# Shaping a minibinder against an actinomycete ester cyclase

The target was an ester cyclase from Actinomycetes, or possibly one domain of it.

Target sequence: MGASDLSDRYRTYISRCNARRFDELREFVAPDVVASETAEGIDNYIAGIEAVVTGFADYRWDLQHLLVDGTWIAARLLGSGTHTGPFRGIAATGRAVRVQELAMYRTEGGMITRCWGDLGATLRDELVSGDGSRGRSTLRG

Starting binder sequence: SAEELKEKAKENKEKIDELSEKFDEDPDEATNDLELLEEILKQLMREFKDLMARYEAAGGGDEDLEKALEYTLEGIMEAMKLLDRAEERKAAQ

Modelled complex:
């Protein structure tokens, strides 16, 4: 799988997330995937993504930077949404969020087998740290 | 300054390249460094986010910040590869 093909596959994967076509992620992610924020396996991996859109029904992944090096992917995404549902123990606050997500992946045969991502932790930190100020921007360092 | 941030990112990438060379020479030594590799990866991820925030605050066209981001991302990718190799080697013991 060439770097340009893997780049196209990753862009399609993000498109499927935005379209909420989560069953189709099985075309991009290995059954035995290991991820930093979820229990092992594709079902848990997908459930982690579903949890984001449960908490933020309008959540959108906006891919900003993509580096492909052999079978490795590093991606930076801007995520935005409104906290309208429960997320990691936090009841809906109605707050708008805009966060940076950094995710790194290893692939085998074009399939994601490992993911080091920080989205869940980033969103929870934003909700906890921002309770004294509504409308806080998360794109600041 | 953006130039200082670029030079710092380049130095960090060079340190990662040096760790990669050490791993190639003595892979068992790298398995002793798993905790260090995890901390380096976490630090690089935080630095990448900070650099991106600065890049966007500067209007998204600063070439020194672009290079800083590129060096840092390349360092992240290499650190991830080293961590994976070290974990595989430890599991094989």
């Amino acid at each position: 799988m060439g770097a340009s093909d893997l780049s196209d596959r990753y862009r399609t994967y993000i498109s499927r997330c935005n379209a909420r076509r989560f069953d189709e992620l099985r075309e991009f992610v290995a059954p035995d995937v290991v991820a930093s924020e979820t229990a092992e396996g594709i079902d848990n991996y997908i459930a982690g993504i579903e949890a984001v859109v449960t908490g933020f029904a309008d959540y959108r992944w906006d891919l900003q930077h993509l580096l492909v090096d052999g079978t490795w992917i590093a991606a930076r995404l801007l995520g935005s949404g409104t906290h309208t549902g429960p997320f990691r123990g936090i009841a809906a606050t109605g707050r708008a969020v805009r966060v940076q997500e950094l995710a790194m992946y290893r692939t085998e045969g074009g399939m994601i087998t490992r993911c080091w991502g920080d989205l869940g932790a980033t969103l929870r930190d934003e909700l906890v740290s921002g309770d004294g100020s509504r409308g806080r921007s998360t794109l600041r360092g | 300054s953006a130039e200082e941030l670029k030079e710092k990112a380049k130095e960090n990438k060079e340190k990662i390249d040096e760790l990669s060379e050490k791993f190639d020479e003595d892979p068992d030594e790298a398995t002793n460094d798993l905790e260090l590799l995890e901390e380096i990866l976490k630090q690089l991820m935080r630095e990448f986010k900070d650099l991106m925030a600065r890049y966007e605050a500067a209007g998204g066209g600063d070439e020194d910040l672009e290079k800083a981001l590129e060096y840092t991302l390349e360092g992240i990718m290499e650190a991830m590869k080293l961590l994976d190799r070290a974990e595989e080697r430890k599991a094989a013991q």

No experiment stands behind these structures or binding outcomes; all are computed predictions.

## Contacts along helices 2 and 3

The first variant combined E56K and M77F. Binder E56, on helix 2, had formed a salt bridge with target R76, while M77, on helix 3, lay against target L67, W72, I73 and A74. With both changes, predicted binding came out weaker than for the starting design. No reliable bound arrangement emerged. Either the reversed charge or the rigid ring could have been responsible.

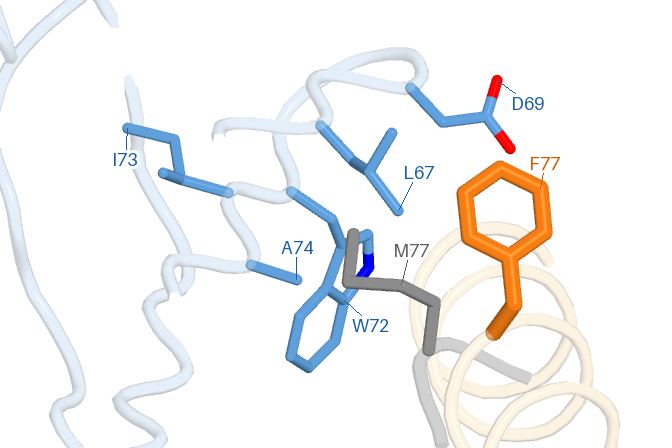
M77F, with the old side chain in gray, the new one in orange, and target L67, D69, W72, I73 and A74 in blue. These views use one predicted model apiece and draw its polar contacts as dashes; a bond that most other predictions lack is treated as absent in the text.

E66D shortened a helix 3 glutamate that had no steady contact with the target. The prediction pointed to little change in affinity, and the starting design was retained. Binder D66 made a hydrogen bond to target H65, but contacts elsewhere were both gained and lost, which may have offset the new bond.

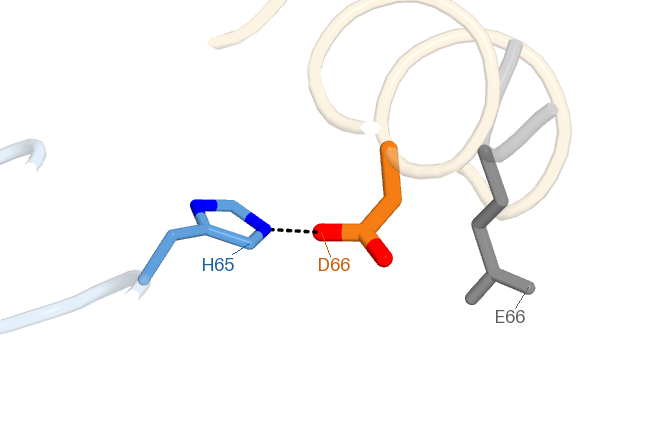
E66D beside target H65.

F48W enlarged a binder ring that rested on target R76 and L102. Its companion, D84L, removed an aspartate that touched target W72 and formed salt bridges with target R106 and R114. In sum, the pair was a predicted setback. The binder could not be placed with confidence, perhaps because of crowding at position 48, lost charge pairing at 84, or both.

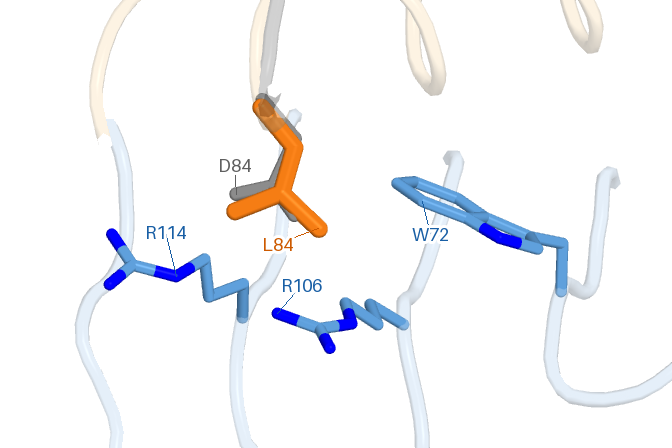
D84L, laid onto the earlier pose, with target W72, R106 and R114.

M52N put a shorter, polar amide in place of a binder methionine lying against target R76 and Q100. The modelled complex bound less tightly than the starting one and had no well-defined geometry. In this setting, asparagine may have been unable to make up for the methionine's packing.

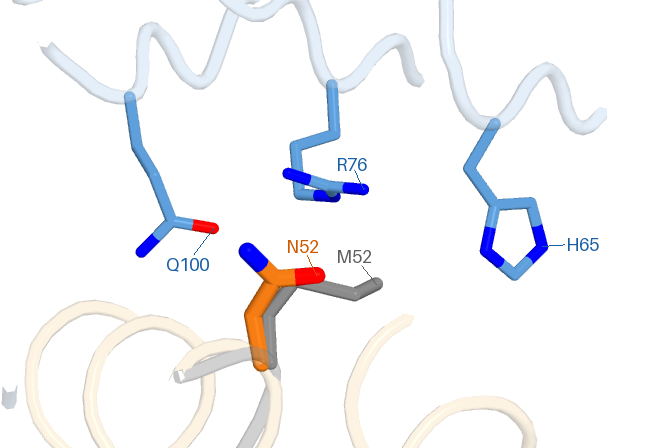
M52N, laid onto the earlier pose, with target H65, R76 and Q100.

M80K introduced a charge where the binder's methionine had nestled among target W72, M104 and W116. With this change, computed binding came out weaker. No dependable pose was found. A plausible cost was stripping water from the lysine's charged tip near such a nonpolar patch.

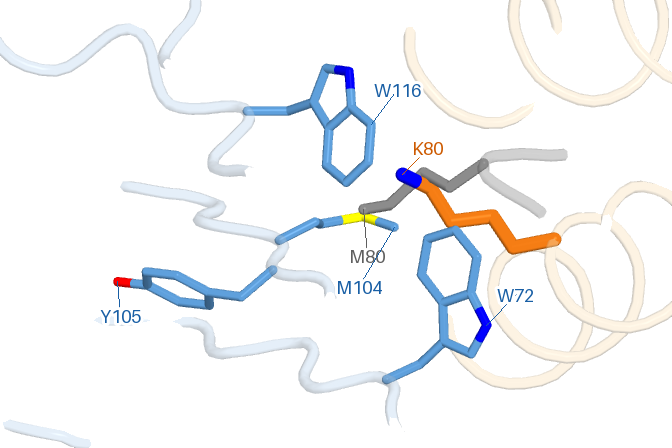
M80K with target W72, M104, Y105 and W116.

M52R and K81H came together. Binder M52 had touched target R76 and Q100, and binder K81 had paired with target D69 while leaning on target W72. The prediction signalled a loss of affinity, and the binding mode was left uncertain. Arginine may have been repelled by target R76, and a mostly uncharged histidine would be a poorer partner for target D69.

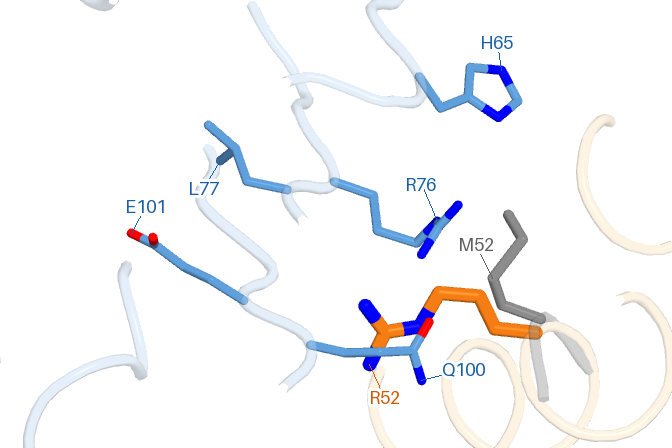
M52R, laid onto the earlier pose, with target H65, R76 and Q100.

E56K was then made alone, reversing the charge of the binder glutamate paired with target R76. It amounted to a predicted setback, again without a trustworthy pose. Turning attraction into repulsion was the likely cause. This change was thus harmful even without the M77F that had accompanied it earlier.

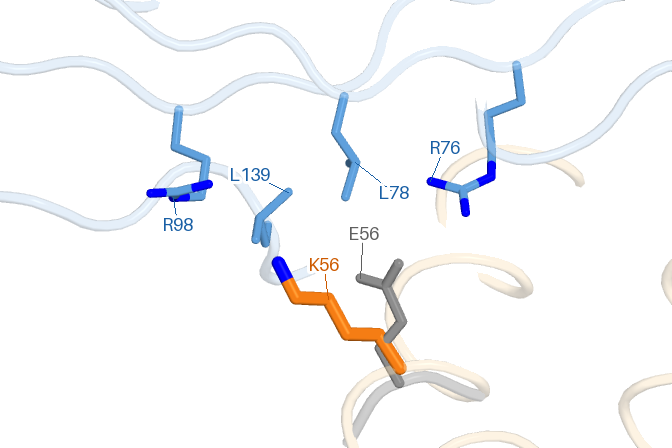
E56K, laid onto the earlier pose, with target R76, L78 and R98.

## The target's Q100 region and tryptophan patch

The next variant, still built on the starting design, joined F48S to M80K. Binder F48 had covered target R76 and L102, and M80 had met target W72, M104 and W116. The complex was predicted to bind far more tightly, and this became the best design so far, with both changes carried forward.

The binder shifted on the target. Its S48 formed hydrogen bonds with target Q100, one involving backbone, and K80 lay against target M104 and W116. Binder K49 gained a hydrogen bond to the backbone of target Q100, E56 gained a salt bridge to target R98, and M52 moved from target R76 to L78. Removing the bulky ring probably let helix 2 settle differently. M80K had hurt alone and F48S was never tried alone, so the lysine may have been either helpful or merely tolerated in the new pose.

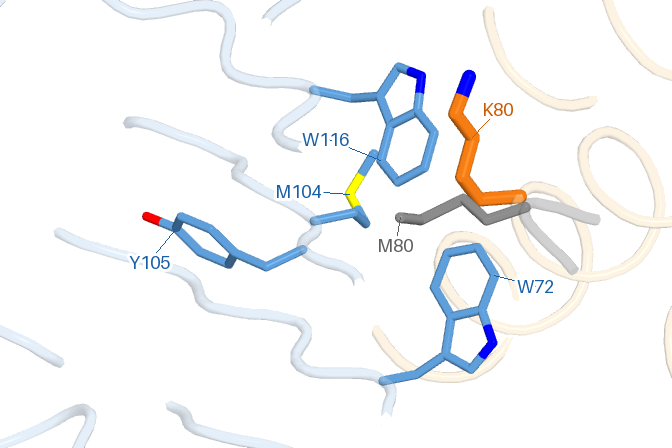
M80K with target W72, M104, Y105 and W116.

M45D and K49Y altered helix 2. Binder M45 had touched target L102 and D118, while K49 had bonded to the target's Q100 backbone, D118 and T122. With these changes, predicted binding came out far weaker than for the best design so far. D45 found no steady partner, and Y49 made only a hydrogen bond to target D118. Lost packing, a lost salt bridge and a new negative charge near that aspartate could all have contributed.

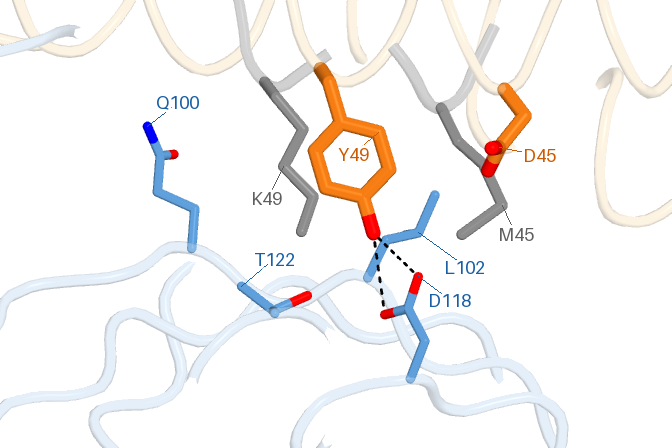
K49Y and M45D with target Q100, L102, D118 and T122.

S48E replaced the binder serine bonded to target Q100, and I76T replaced a binder isoleucine resting on target M104. The prediction indicated a large loss of affinity. E48 lay against target L102 without the serine's hydrogen bonds, T76 still reached target M104, and binder K49 lost its hydrogen bonds. Disruption around target Q100 seemed a likely cause, although the more polar threonine may have added to it.

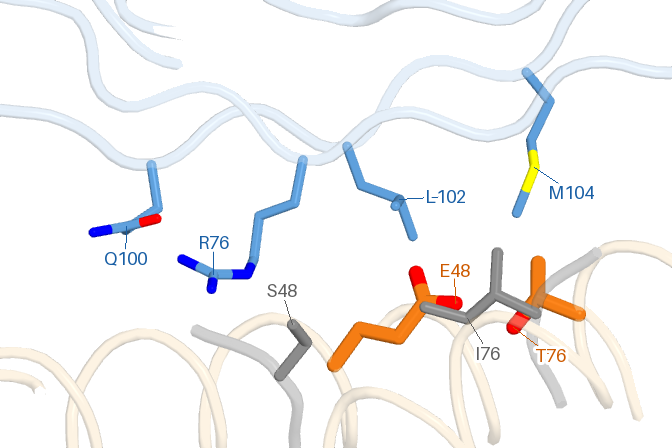
S48E and I76T with target R76, Q100, L102 and M104.

D84I removed the binder carboxylate that sat against target W72 and bridged to target R106 and R114. The computed result was a large setback. I84 packed against target W72 and W116, but the salt bridges were gone, and on the other helix binder K49 lost its bonds to target Q100, D118 and T122. Extra nonpolar contact apparently could not replace charge pairing that helped hold the binder in position.

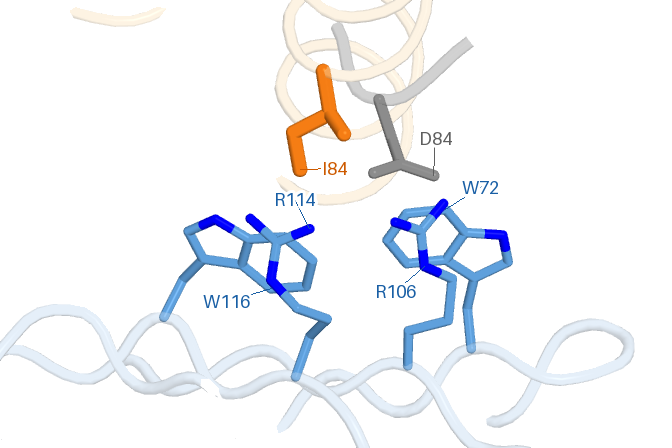
D84I with target W72, R106, R114 and W116.

E74G and M77I changed two helix 3 residues that both touched target L67, with M77 also reaching target D69 and A74. The modelled complex bound far less tightly than the best design so far. G74 only grazed target L67, while I77 kept the methionine's partners and added target W72. Binder S48 and K49 both lost hydrogen bonds. Glycine may have loosened the helix, or the branched isoleucine may have tilted the binder.

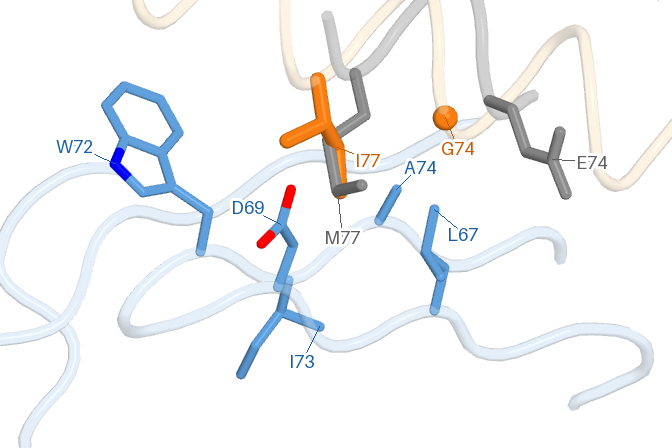
M77I and E74G with target L67, D69, W72, I73 and A74.

## The target strands bearing R76, L67 and Q100

M52N was tried again, now with the binder methionine lying against target L78 and Q100. With this change, predicted binding came out stronger, and the variant became the best design so far. N52 kept contact with target Q100 and made a hydrogen bond to target R76, although binder D84 lost its bridge to target R114. The shifted pose had probably put the amide within reach of a partner, which would explain why a change that hurt the starting design helped here.

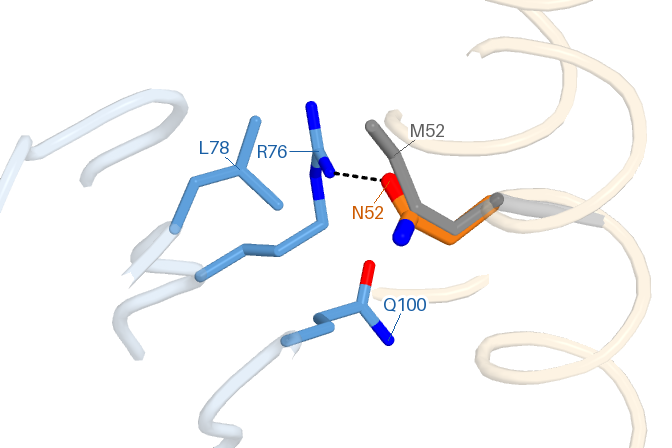
M52N with target R76, L78 and Q100.

L73G and K80R were added to that design. Binder L73 had spanned target H65, L67, A74 and A75, and K80 had lain along target W72, M104 and W116. The prediction suggested essentially unchanged affinity, and the pair was not kept. G73 scarcely reached target L67, while R80 retained the lysine's partners, presumably through a similarly long side chain. The contacts did not clearly explain why losing the leucine was tolerated.

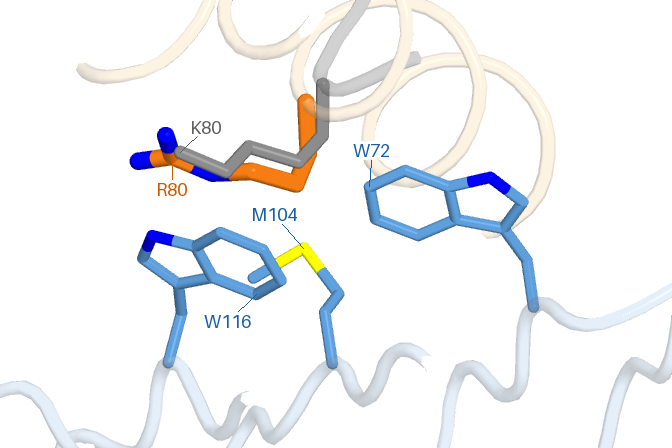
K80R with target W72, M104 and W116.

E70Y placed an aromatic ring where a helix 3 glutamate had touched target H65. Overall, it was a neutral change in the prediction and was not carried forward. Y70 contacted target H65 and L67, but the added packing may have been too peripheral to matter.

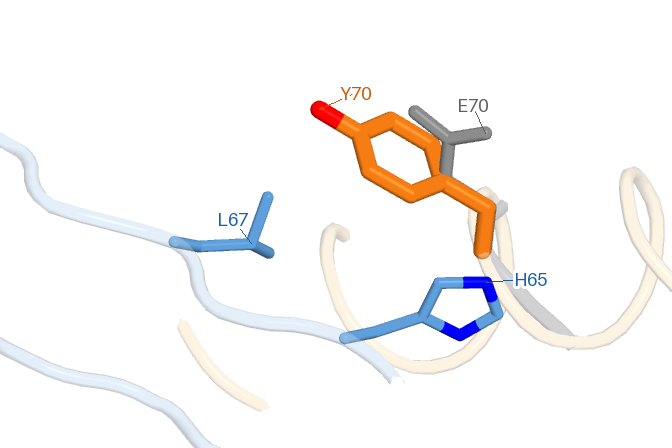
E70Y with target H65 and L67.

N52L exchanged the binder amide, which bonded to target R76 and touched target Q100, for a nonpolar side chain of similar size. The complex was predicted to bind far less tightly, and no convincing pose remained. Leucine could not supply the hydrogen bond. Since nonpolar methionine had supported a pose here, leucine's branched, less adaptable shape probably mattered too.

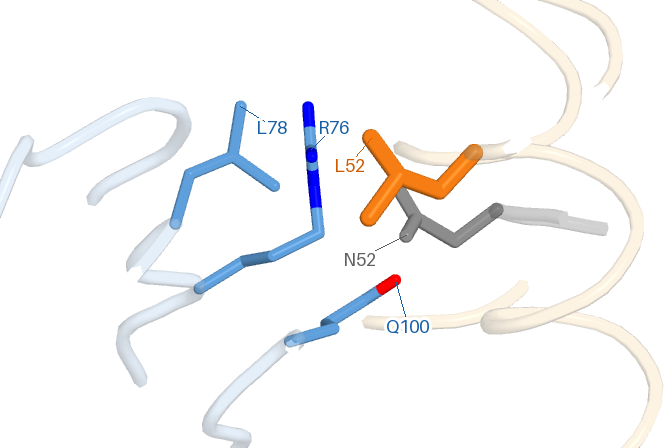
N52L with target R76, L78 and Q100.

S48T and K49H changed both binder residues that hydrogen-bonded to target Q100, with K49 also engaging target D118 and T122. With the pair, computed binding came out weaker than for the best design so far. T48 rested on target L102 instead, while H49 bonded to target Q100 but missed the lysine's other partners. Threonine's extra methyl group may have misdirected its hydroxyl, and histidine probably lacked the necessary reach and charge.

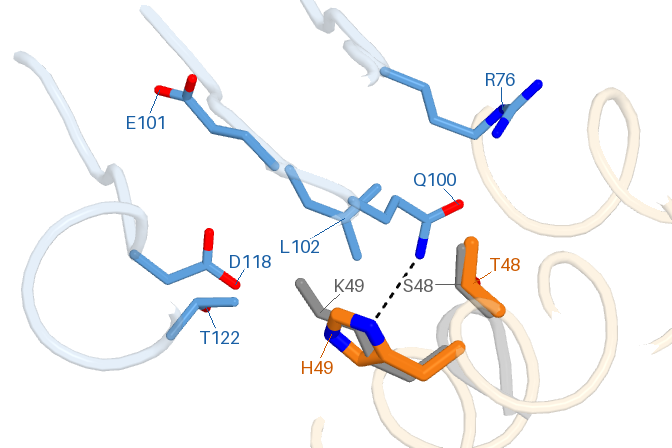
K49H and S48T with target Q100, L102, D118 and T122.

M77F, this time alone, replaced a binder methionine touching target L67, D69 and A74. The prediction showed no appreciable change in affinity, so methionine stayed. F77 added contacts with target W72 and I73, while binder S48 and K49 lost backbone hydrogen bonds with target Q100. The gain on one helix may have cancelled the loss on the other.

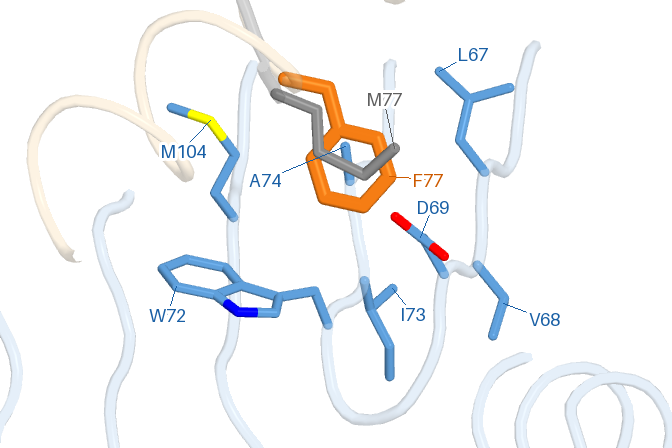
M77F with target L67, D69, W72, I73 and A74.

## The interface as a whole

The best design overall carried F48S, M52N and M80K. It had a confidently modelled interface and was predicted to bind far better than the starting design.

Final binder sequence: SAEELKEKAKENKEKIDELSEKFDEDPDEATNDLELLEEILKQLMRESKDLNARYEAAGGGDEDLEKALEYTLEGIMEAKKLLDRAEERKAAQ

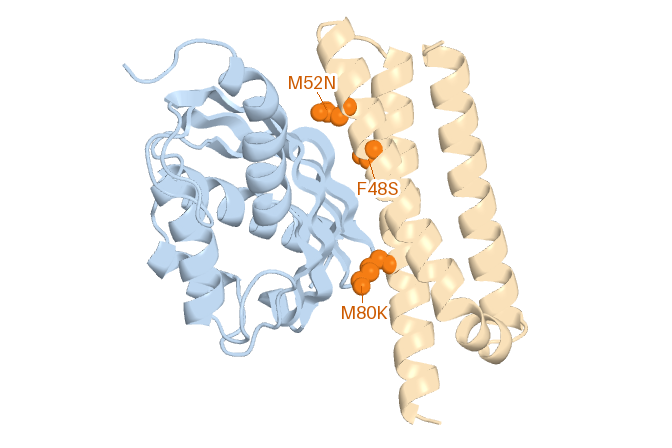
The final complex, with the target in pale blue, the binder in pale orange, and the side chains changed by F48S, M52N and M80K as orange spheres.

On binder helix 2, the predictions favored a closely fitted polar network. It comprised a small serine at 48 for target Q100, a long, positive lysine at 49 for target Q100, D118 and T122, and an acid at 56 for the nearby target arginines. Asparagine at 52 suited target R76, but only after the pose had shifted. Beside them, binder M45 supplied nonpolar contact with target L102.

On helix 3, they favored an acid at 84 facing target R106, alongside nonpolar side chains at 76 and 77 over target M104 and L67. A long, basic side chain at 80 fitted the target's tryptophan patch once S48 was present, and binder K81 paired with target D69. The evidence for binder positions 45, 48, 49, 76 and 81 came only from paired changes.

The predictions argued against lysine at binder position 56, leucine at 52 and a nonpolar residue at 84, and gave no reward for aromatic rings at 70 or 77. Added packing on helix 3 never paid when it cost helix 2 hydrogen bonds around target Q100.